The target was a GST N-terminal domain-containing protein from Peronosporaceae: MSTPAPLPQLYIYDHCPFCCRARVALGLKQVKYDVLFLANHDEATPIALVGSKQAPILVPVGEKPFPESWDIVSYVDTHYGGAPILKEASGREDLGKWIDTAMPLLVTLYLPRFHAAPLPEFTLRESRDYFKAKKEKSFGSFSDNIAKSPELVAQVNQLLLQLEPMLHSNHSVNAELSYDDLDLFGRLRGLTLVKGVEWPAKVRAFLEFFSEAGDVPLYDNVVKI

The starting binder was a nanobody: EVQLVESGGGLVQPGGSLRLSCAASGFTFGAFYMSWVRQAPGKGLEWVATINVYGSKKDYVDSVQGRFTISRDNAKKSLYLQMNSLRAEDTAVYYCARVSPQIPNTPDGVDKRGQGTLVTVSS

Backbone model:
């Protein structure tokens, strides 16, 4: 019996916005690859692969492992699935200001919810405890942040209304497919865990498009909190 | 191949100004946080400044706040550091650095850097 041909390997956390960039790129280029979920507390595996604890990590067939989501996206776009399809990040000032305003709220809302969700990186109690200890140092108590959620969700809902006209279409930030699409998808996906978020139709369509294209499920089937 | 090439260093008197430039190639420049880091003679690497992908957020080490300005031009794939009111303690090799957004304001976040450009502030 012949041995199956080896595939590229992608080491990720399911929740990680940076990992979403790599997953969507691989999906858009229709690459067959192995997904390898890291336990969130596992420092040894990523350090052995790339010298530091980070994700995503790509291991192309016959190549050395390497990190950094945008390096992975660039590699995937140029080495698989024919001609490159992704334009560089636009540098749009309006989008940059929106992201800078929104991200503190988004992170406050979704980090406690990632911790609570049944994700593969949190199968072990050690991983849940590691994540909580590390993130609470930077972002405050998860229980306090959950308690603030109605106030934060109201603000996020207003920001999503502002985002909607910034999208060129139901499936693109700009006229052409670009790094901006992968970036925005990764930043927004975790909000699908958050109760009370009101998705403008265009923004929701955008999420669904890249979820399907990248084979990166939204969290619709997870109990929202 | 990722390349970062710094220029603009030199000898300047205390109180003077210099503008450092960095030309980037081999990666999608506009998608990455960028920093300046520096290494004084006999010292370890020190983080100086970081700029986000859009140029809308800029962070500085306390010792340079108000004197140095980081900027970027994504169309030209270039990073800049305007250094005003220079002091003797600013003497160092300055490196243009591509950094992880997960740990952007430390030397530990540097994943690529250039060869450096020497800045000497001396009477």
């Amino acid at each position: 019996m012949s041995t199956p041909a080896p595939l590229p390997q992608l080491y990720i956390y399911d929740h990680c916005p940076f990992c979403c960039r790599a997953r969507v790129a691989l999906g858009l280029k229709q690459v067959k690859y192995d997904v390898l979920f890291l336990a969130n507390h596992d420092e040894a595996t990523p350090i052995a692969l790339v010298g530091s604890k980070q994700a995503p990590i790509l291991v192309p067939v016959g190549e050395k492992p390497f990190p950094e989501s945008w390096d992975i996206v660039s590699y995937v776009d140029t080495h698989y699935g024919g001609a490159p399809i992704l334009k560089e990040a636009s540098g749009r000032e309006d989008l940059g200001k929106w992201i800078d305003t929104a991200m503190p709220l988004l992170v406050t809302l979704y980090l406690p919810r990632f911790h609570a969700a049944p994700l593969p990186e949190f199968t072990l109690r050690e991983s849940r405890d590691y994540f909580k200890a590390k993130k609470e140092k930077s972002f405050g108590s998860f229980s306090d942040n959950i308690a603030k959620s109605p106030e934060l969700v109201a603000q996020v809902n207003q920001l999503l209304l502002q985002l909607e006209p910034m999208l060129h279409s139901n499936h693109s930030v700009n006229a052409e497919l670009s790094y901006d699409d992968l970036d925005l998808f990764g930043r927004l996906r975790g909000l699908t865990l958050v109760k009370g978020v009101e998705w403008p139709a265009k923004v929701r369509a955008f999420l669904e498009f890249f979820s399907e294209a990248g084979d990166v499920p939204l969290y619709d089937n997870v109990v929202k909190i | 191949e990722v390349q970062l090439v710094e220029s603009g260093g030199g000898l300047v008197q205390p109180g003077g100004s210099l503008r450092l430039s960095c030309a980037a190639s081999g990666f999608t420049f506009g998608a990455f946080y960028m920093s300046w880091v520096r290494q004084a003679p006999g010292k370890g690497l020190e983080w100086v400044a970081t700029i986000n992908v859009y140029g809308s957020k800029k962070d500085y080490v306390d010792s340079v706040q108000g004197r140095f300005t980081i900027s970027r031009d994504n169309a030209k794939k270039s990073l800049y550091l305007q250094m005003n009111s220079l002091r003797a303690e600013d003497t160092a090799v300055y490196y243009c650095a591509r950094v992880s957004p997960q740990i952007p304001n430390t030397p530990d976040g540097v994943d690529k850097r250039g060869q450096g450009t020497l800045v000497t502030v001396s009477s």

The site included the target's aromatic Phe18, Trp70 and Tyr179, acidic Glu68, Asp71 and Glu88, basic Arg21 and Arg187, and a helical stretch from Glu93 to Asp100. Residues are numbered sequentially along each chain, without an antibody scheme. All structures and binding outcomes were computed, not measured.

The first design carried Ala31Phe in CDR1, where alanine lay against target Trp70 and hydrogen-bonded to it through the backbone. Predicted affinity fell, and the starting binder remained the current lead. The variant could not be placed reliably, perhaps because a phenyl ring needed more room than was available.

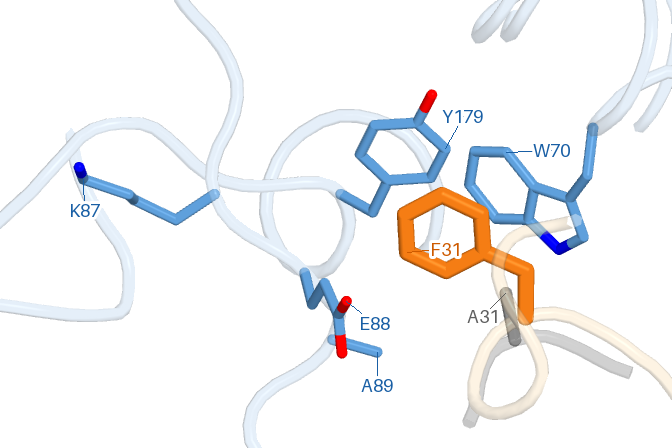
Ala31Phe near target Trp70 and Tyr179, with the old side chain gray, the new one orange and target residues blue. Here and below, any dashes link polar atoms that lie close in one sampled model; the text goes by what most predictions agree on, which may be fewer bonds.

Thr28Arg + Ser100Arg replaced a CDR1 threonine resting on target Glu88 and Tyr179 and a CDR3 serine that grazed target Glu68. The modelled interface improved, and both substitutions were kept. Arg28 retained the threonine's partners, while Arg100 settled against Glu68. Long, positive side chains plausibly suited these acidic neighbours, although their contributions could not be separated.

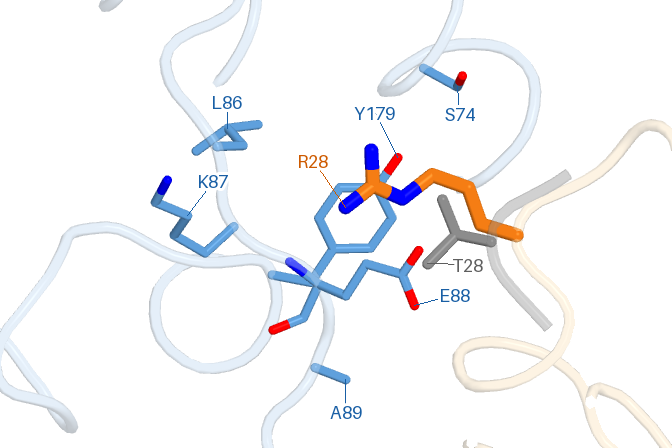
Thr28Arg beside target Glu88 and Tyr179.

Asp111Lys reversed a CDR3 charge that touched target Glu68 and lay near Asp71, both also negative. The result was a large predicted loss, and the lead stood. No dependable binding geometry emerged, so contacts could not explain why an apparently complementary charge fared poorly.

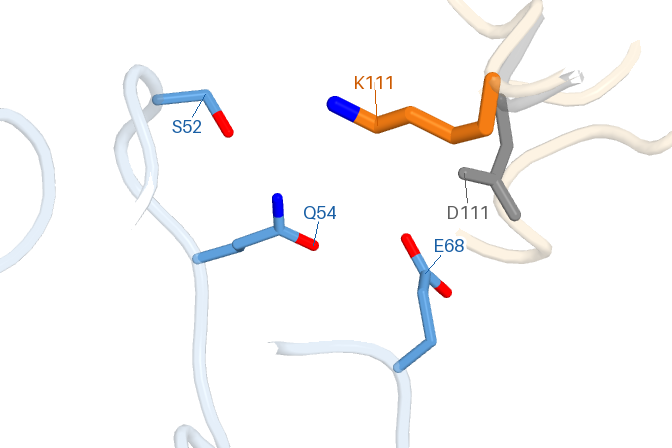
Asp111Lys laid onto the earlier design's pose, near target Ser52, Gln54 and Glu68.

Ala31Gly + Asn52Arg + Gln102Asp altered all three binding loops. Ala31 had contacted target Trp70 and Tyr179, Asn52 had hydrogen-bonded to target Asp100, and Gln102 had leaned on target Phe18. This was a poorer predicted binder and was set aside. Its placement was uncertain; losing the alanine methyl or crowding in an arginine may have contributed.

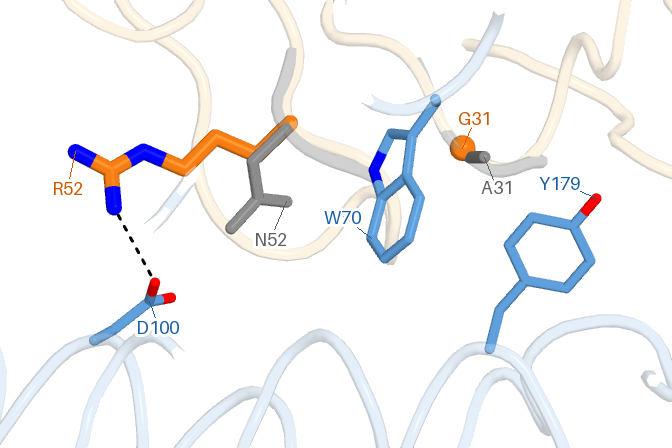
Ala31Gly + Asn52Arg with target Trp70, Asp100 and Tyr179.

Gly30His added a side chain where CDR1 only brushed target Ala89. The modelled interaction got much weaker, so glycine stayed. The variant had no clear docking position. Glycine fits tight spaces and permits unusual backbone angles, and either property could have mattered.

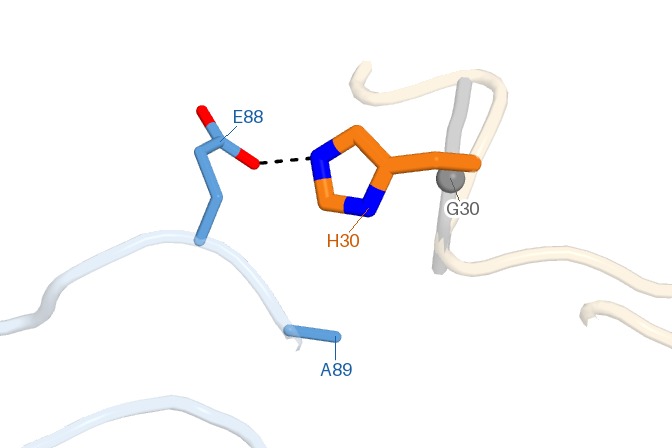
Gly30His next to target Glu88 and Ala89.

In CDR3, Pro101Glu replaced a proline lying against target Phe18. Predicted affinity rose sharply, making this design the current lead. Glu101 kept the Phe18 contact and formed salt bridges with target Arg21 and Arg187, while binder Arg28 gained one with target Glu88. Glutamate probably fitted because its methylenes could cover the ring while its carboxylate reached the arginines.

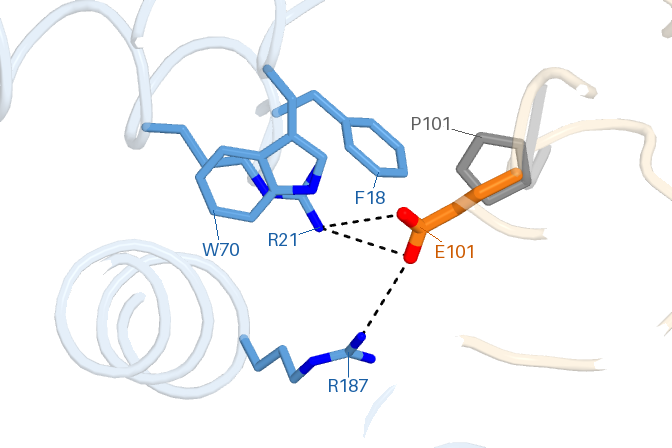
Pro101Glu among target Phe18, Arg21 and Arg187.

Phe32Met + Arg98Lys changed the CDR1 ring that met target Trp70 and the CDR3 arginine salt-bridged to target Asp71. The modelled interface deteriorated greatly, and neither substitution was retained. Both new residues kept those contacts, and hydrogen bonds appeared elsewhere. However, binder Arg100 lost its hydrogen bond to target Gln54 and its salt bridge to Glu68, and binder Glu101 lost its bridge to Arg187. Seemingly conservative replacements may thus have shifted neighbouring interactions.

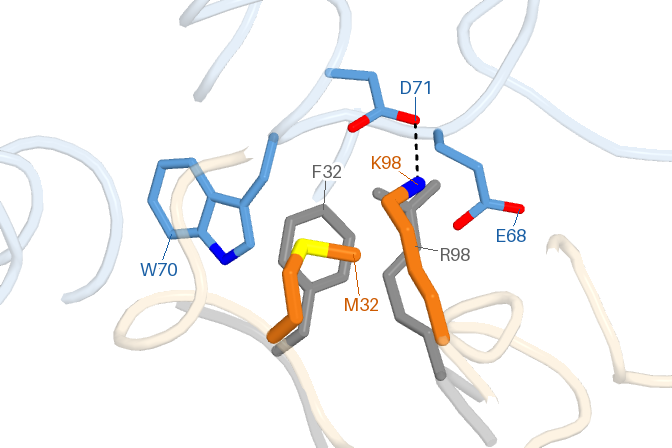
Phe32Met + Arg98Lys with target Glu68, Trp70 and Asp71.

Phe32Tyr added a hydroxyl to that same ring beside target Trp70. Predicted affinity was essentially unchanged, and the lead kept phenylalanine. Tyr32 still met Trp70 and hydrogen-bonded to the backbone and side chain of target Asp71, but binder Arg28 lost its salt bridge to Glu88. That loss, or the cost of stripping water from polar groups, may have offset the new bonds.

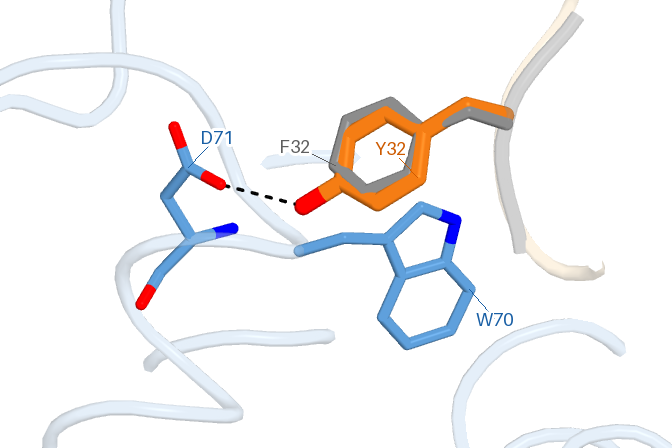
Phe32Tyr beside target Trp70 and Asp71.

Next came Tyr54Ile + Ser56Val + Arg100Asn. In CDR2, Tyr54 had covered target Gly91, Gly96 and Ile99, and Ser56 had hydrogen-bonded to target Asp100; Arg100 had engaged target Gln54 and Glu68. A large predicted loss left the lead in place. Ile54 no longer reached Ile99, Val56 touched target Lys97 but lacked the hydrogen bond, and Asn100 scarcely reached the arginine's partners. Any of these changes could have been costly.

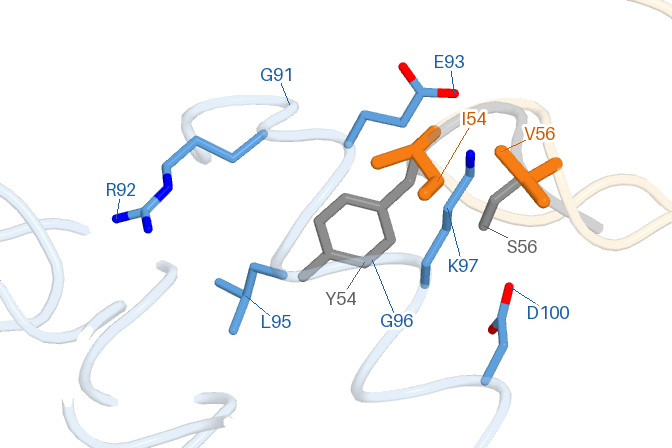
Tyr54Ile + Ser56Val near target Gly91, Gly96, Lys97 and Asp100.

Glu101Lys reversed the charge of the binder residue that rested on target Phe18 and bridged to Arg21 and Arg187. Predicted affinity fell steeply, and glutamate was retained. The complex could not be modelled with confidence, but repulsion between lysine and the arginines was a likely cause.

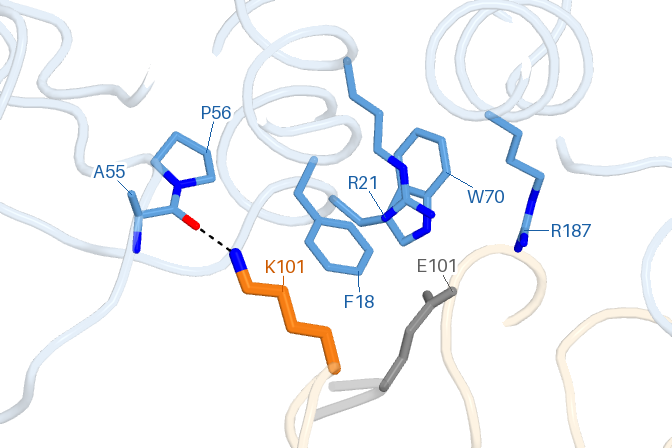
Glu101Lys among target Phe18, Arg21 and Arg187.

Asp111Leu removed the binder's negative charge near target Glu68 and Asp71. The modelled interaction got weaker, so aspartate stayed. Leucine still touched Glu68, and the contacts offered no explanation. Since lysine had also fared poorly here, aspartate may have supported the shape of CDR3.

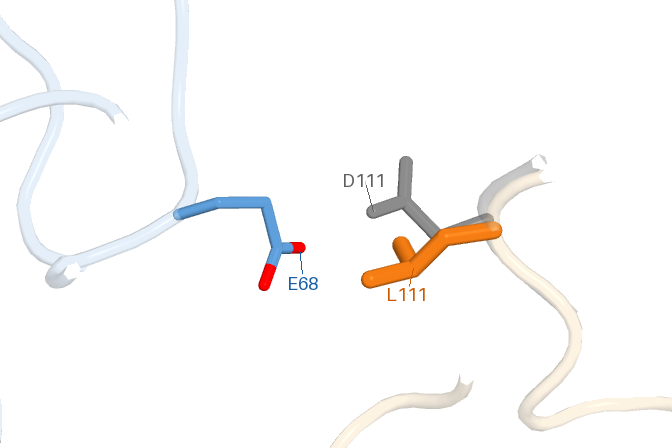
Asp111Leu beside target Glu68.

Ser56Thr added a methyl group to the CDR2 residue hydrogen-bonded to target Asp100. This brought a predicted gain and a new lead. Thr56 preserved the bond and nestled against target Glu93, Gly96 and Lys97, while binder Tyr54 gained a hydrogen bond to target Asp183. The methyl apparently filled space along the helix without sacrificing the hydroxyl's role.

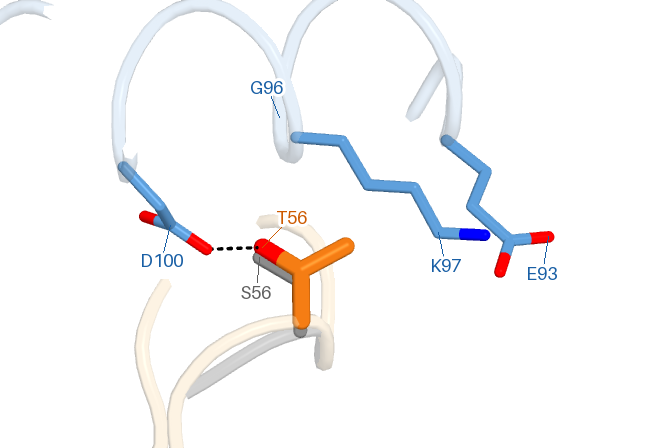
Ser56Thr with target Glu93, Gly96, Lys97 and Asp100.

Ala31Lys lengthened the small CDR1 side chain lying against target Trp70 and Tyr179. The design was a much poorer predicted binder and was dropped. Yet Lys31 kept those contacts, reached target Ala89 and formed salt bridges with Asp180 and Asp183. The contacts did not account for the result, although crowding or the cost of burying a charge might.

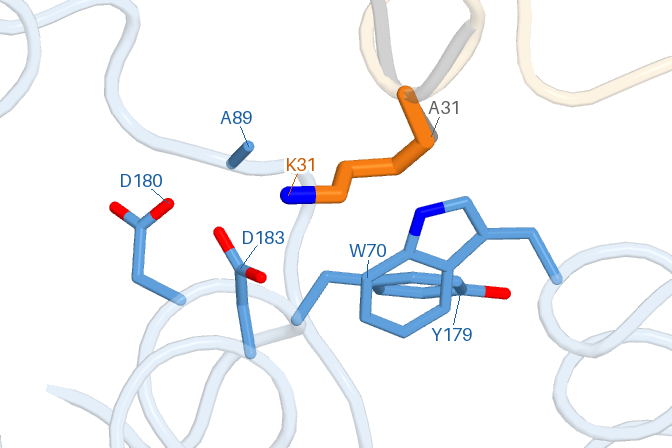
Ala31Lys among target Trp70, Tyr179, Asp180 and Asp183.

Arg28Gly + Tyr54Asn shortened two binder side chains. Arg28 had engaged target Glu88 and Tyr179, while Tyr54 had spanned target Gly91, Leu95, Gly96 and Ile99 and bonded to Asp183. The modelled interface deteriorated severely, and the lead was unchanged. Gly28 and Asn54 only skimmed Glu88 and Gly96, respectively, and binder Thr56 lost its packing on the helix. Reduced surface contact probably mattered, though neither substitution was tested alone.

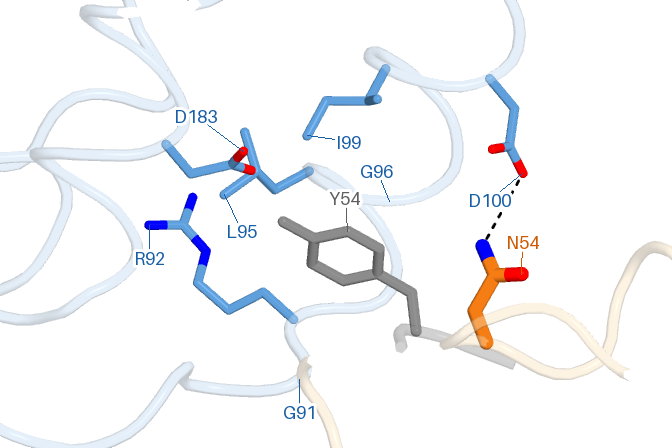
Tyr54Asn near target Gly91, Leu95, Gly96, Ile99 and Asp183.

Thr56Glu replaced the CDR2 threonine that fitted against the helix and bonded to target Asp100. Predicted affinity fell markedly, so threonine remained. Glu56 touched target Lys97 but brought negative charge close to Asp100, and binder Tyr54 lost its contacts with Leu95 and Asp183. Repulsion and added length may have displaced the loop.

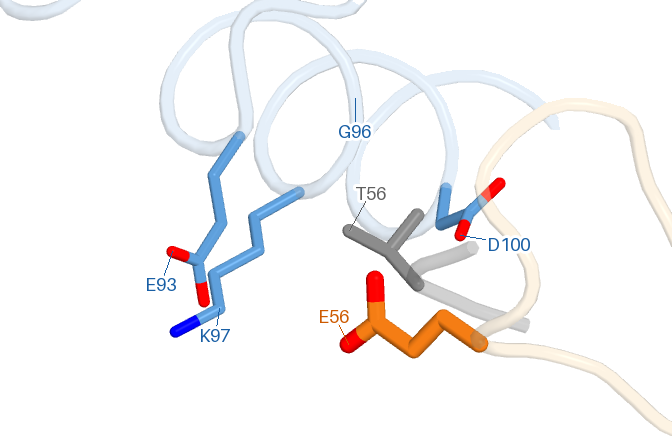
Thr56Glu with target Glu93, Gly96, Lys97 and Asp100.

Arg28Glu + Val53Gln + Gln102Asp changed a residue in each loop. Arg28 had paired with target Glu88 and touched Tyr179, Val53 had no consistent partner, and Gln102 had met target Phe18. The modelled interaction got stronger, and all three were adopted. Glu28 kept Tyr179 but faced a like charge at Glu88, Gln53 lightly touched target Asp183 and Arg187, and Asp102 stayed on Phe18. Binder Arg100 shifted its packing from target Glu68 to Gln54. These contacts did not readily explain the gain, and no single substitution could be credited.

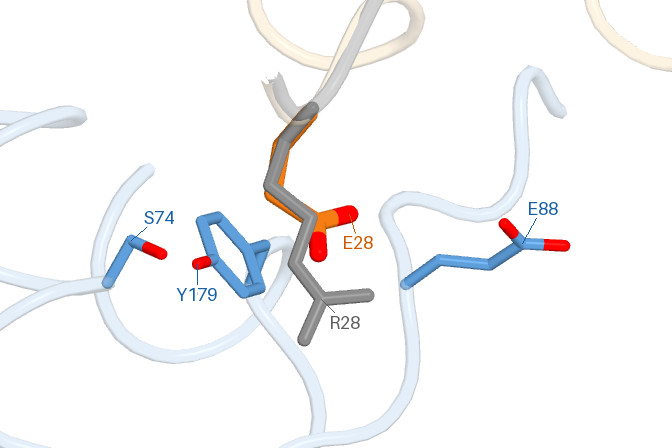
Arg28Glu near target Ser74, Glu88 and Tyr179.

That design ranked best overall and was a far better predicted binder than the start: EVQLVESGGGLVQPGGSLRLSCAASGFEFGAFYMSWVRQAPGKGLEWVATINQYGTKKDYVDSVQGRFTISRDNAKKSLYLQMNSLRAEDTAVYYCARVREDIPNTPDGVDKRGQGTLVTVSS

It carried Thr28Glu + Val53Gln + Ser56Thr + Ser100Arg + Pro101Glu + Gln102Asp. Its interface was modelled with confidence and included a salt bridge from framework Lys77 to target Glu88.

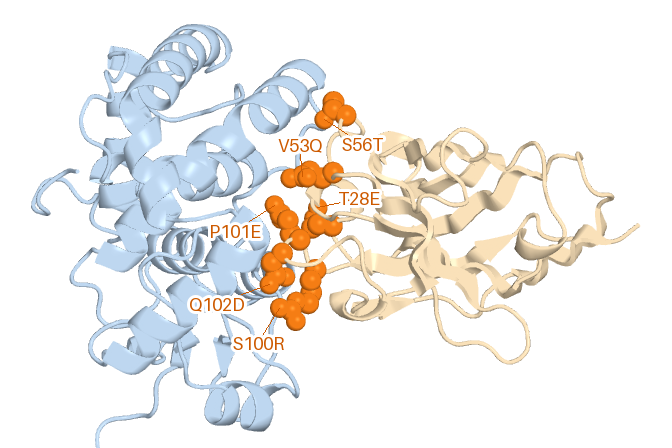
The whole final complex, with the target pale blue, the binder pale orange and side chains differing from the start as orange spheres.

For this target, the predictions most clearly favored glutamate at binder position 101, lying on target Phe18 and pairing with Arg21 and Arg187. They also favored threonine at 56, combining helix packing with a bond to target Asp100, and alanine at 31 with phenylalanine or tyrosine at 32 against target Trp70. Binder Asn52, Tyr54, Arg98 and Arg100 supplied further contacts, though the evidence for each came from combined substitutions. Position 28 accommodated either charge in improved designs.

The predictions disfavored bulky residues at binder positions 30 and 31, lysine at 101, glutamate at 56, and lysine or leucine in place of Asp111. Extra hydrogen bonds or salt bridges alone did not ensure a predicted gain; side chains apparently also had to fit the available space and leave neighbouring interactions intact.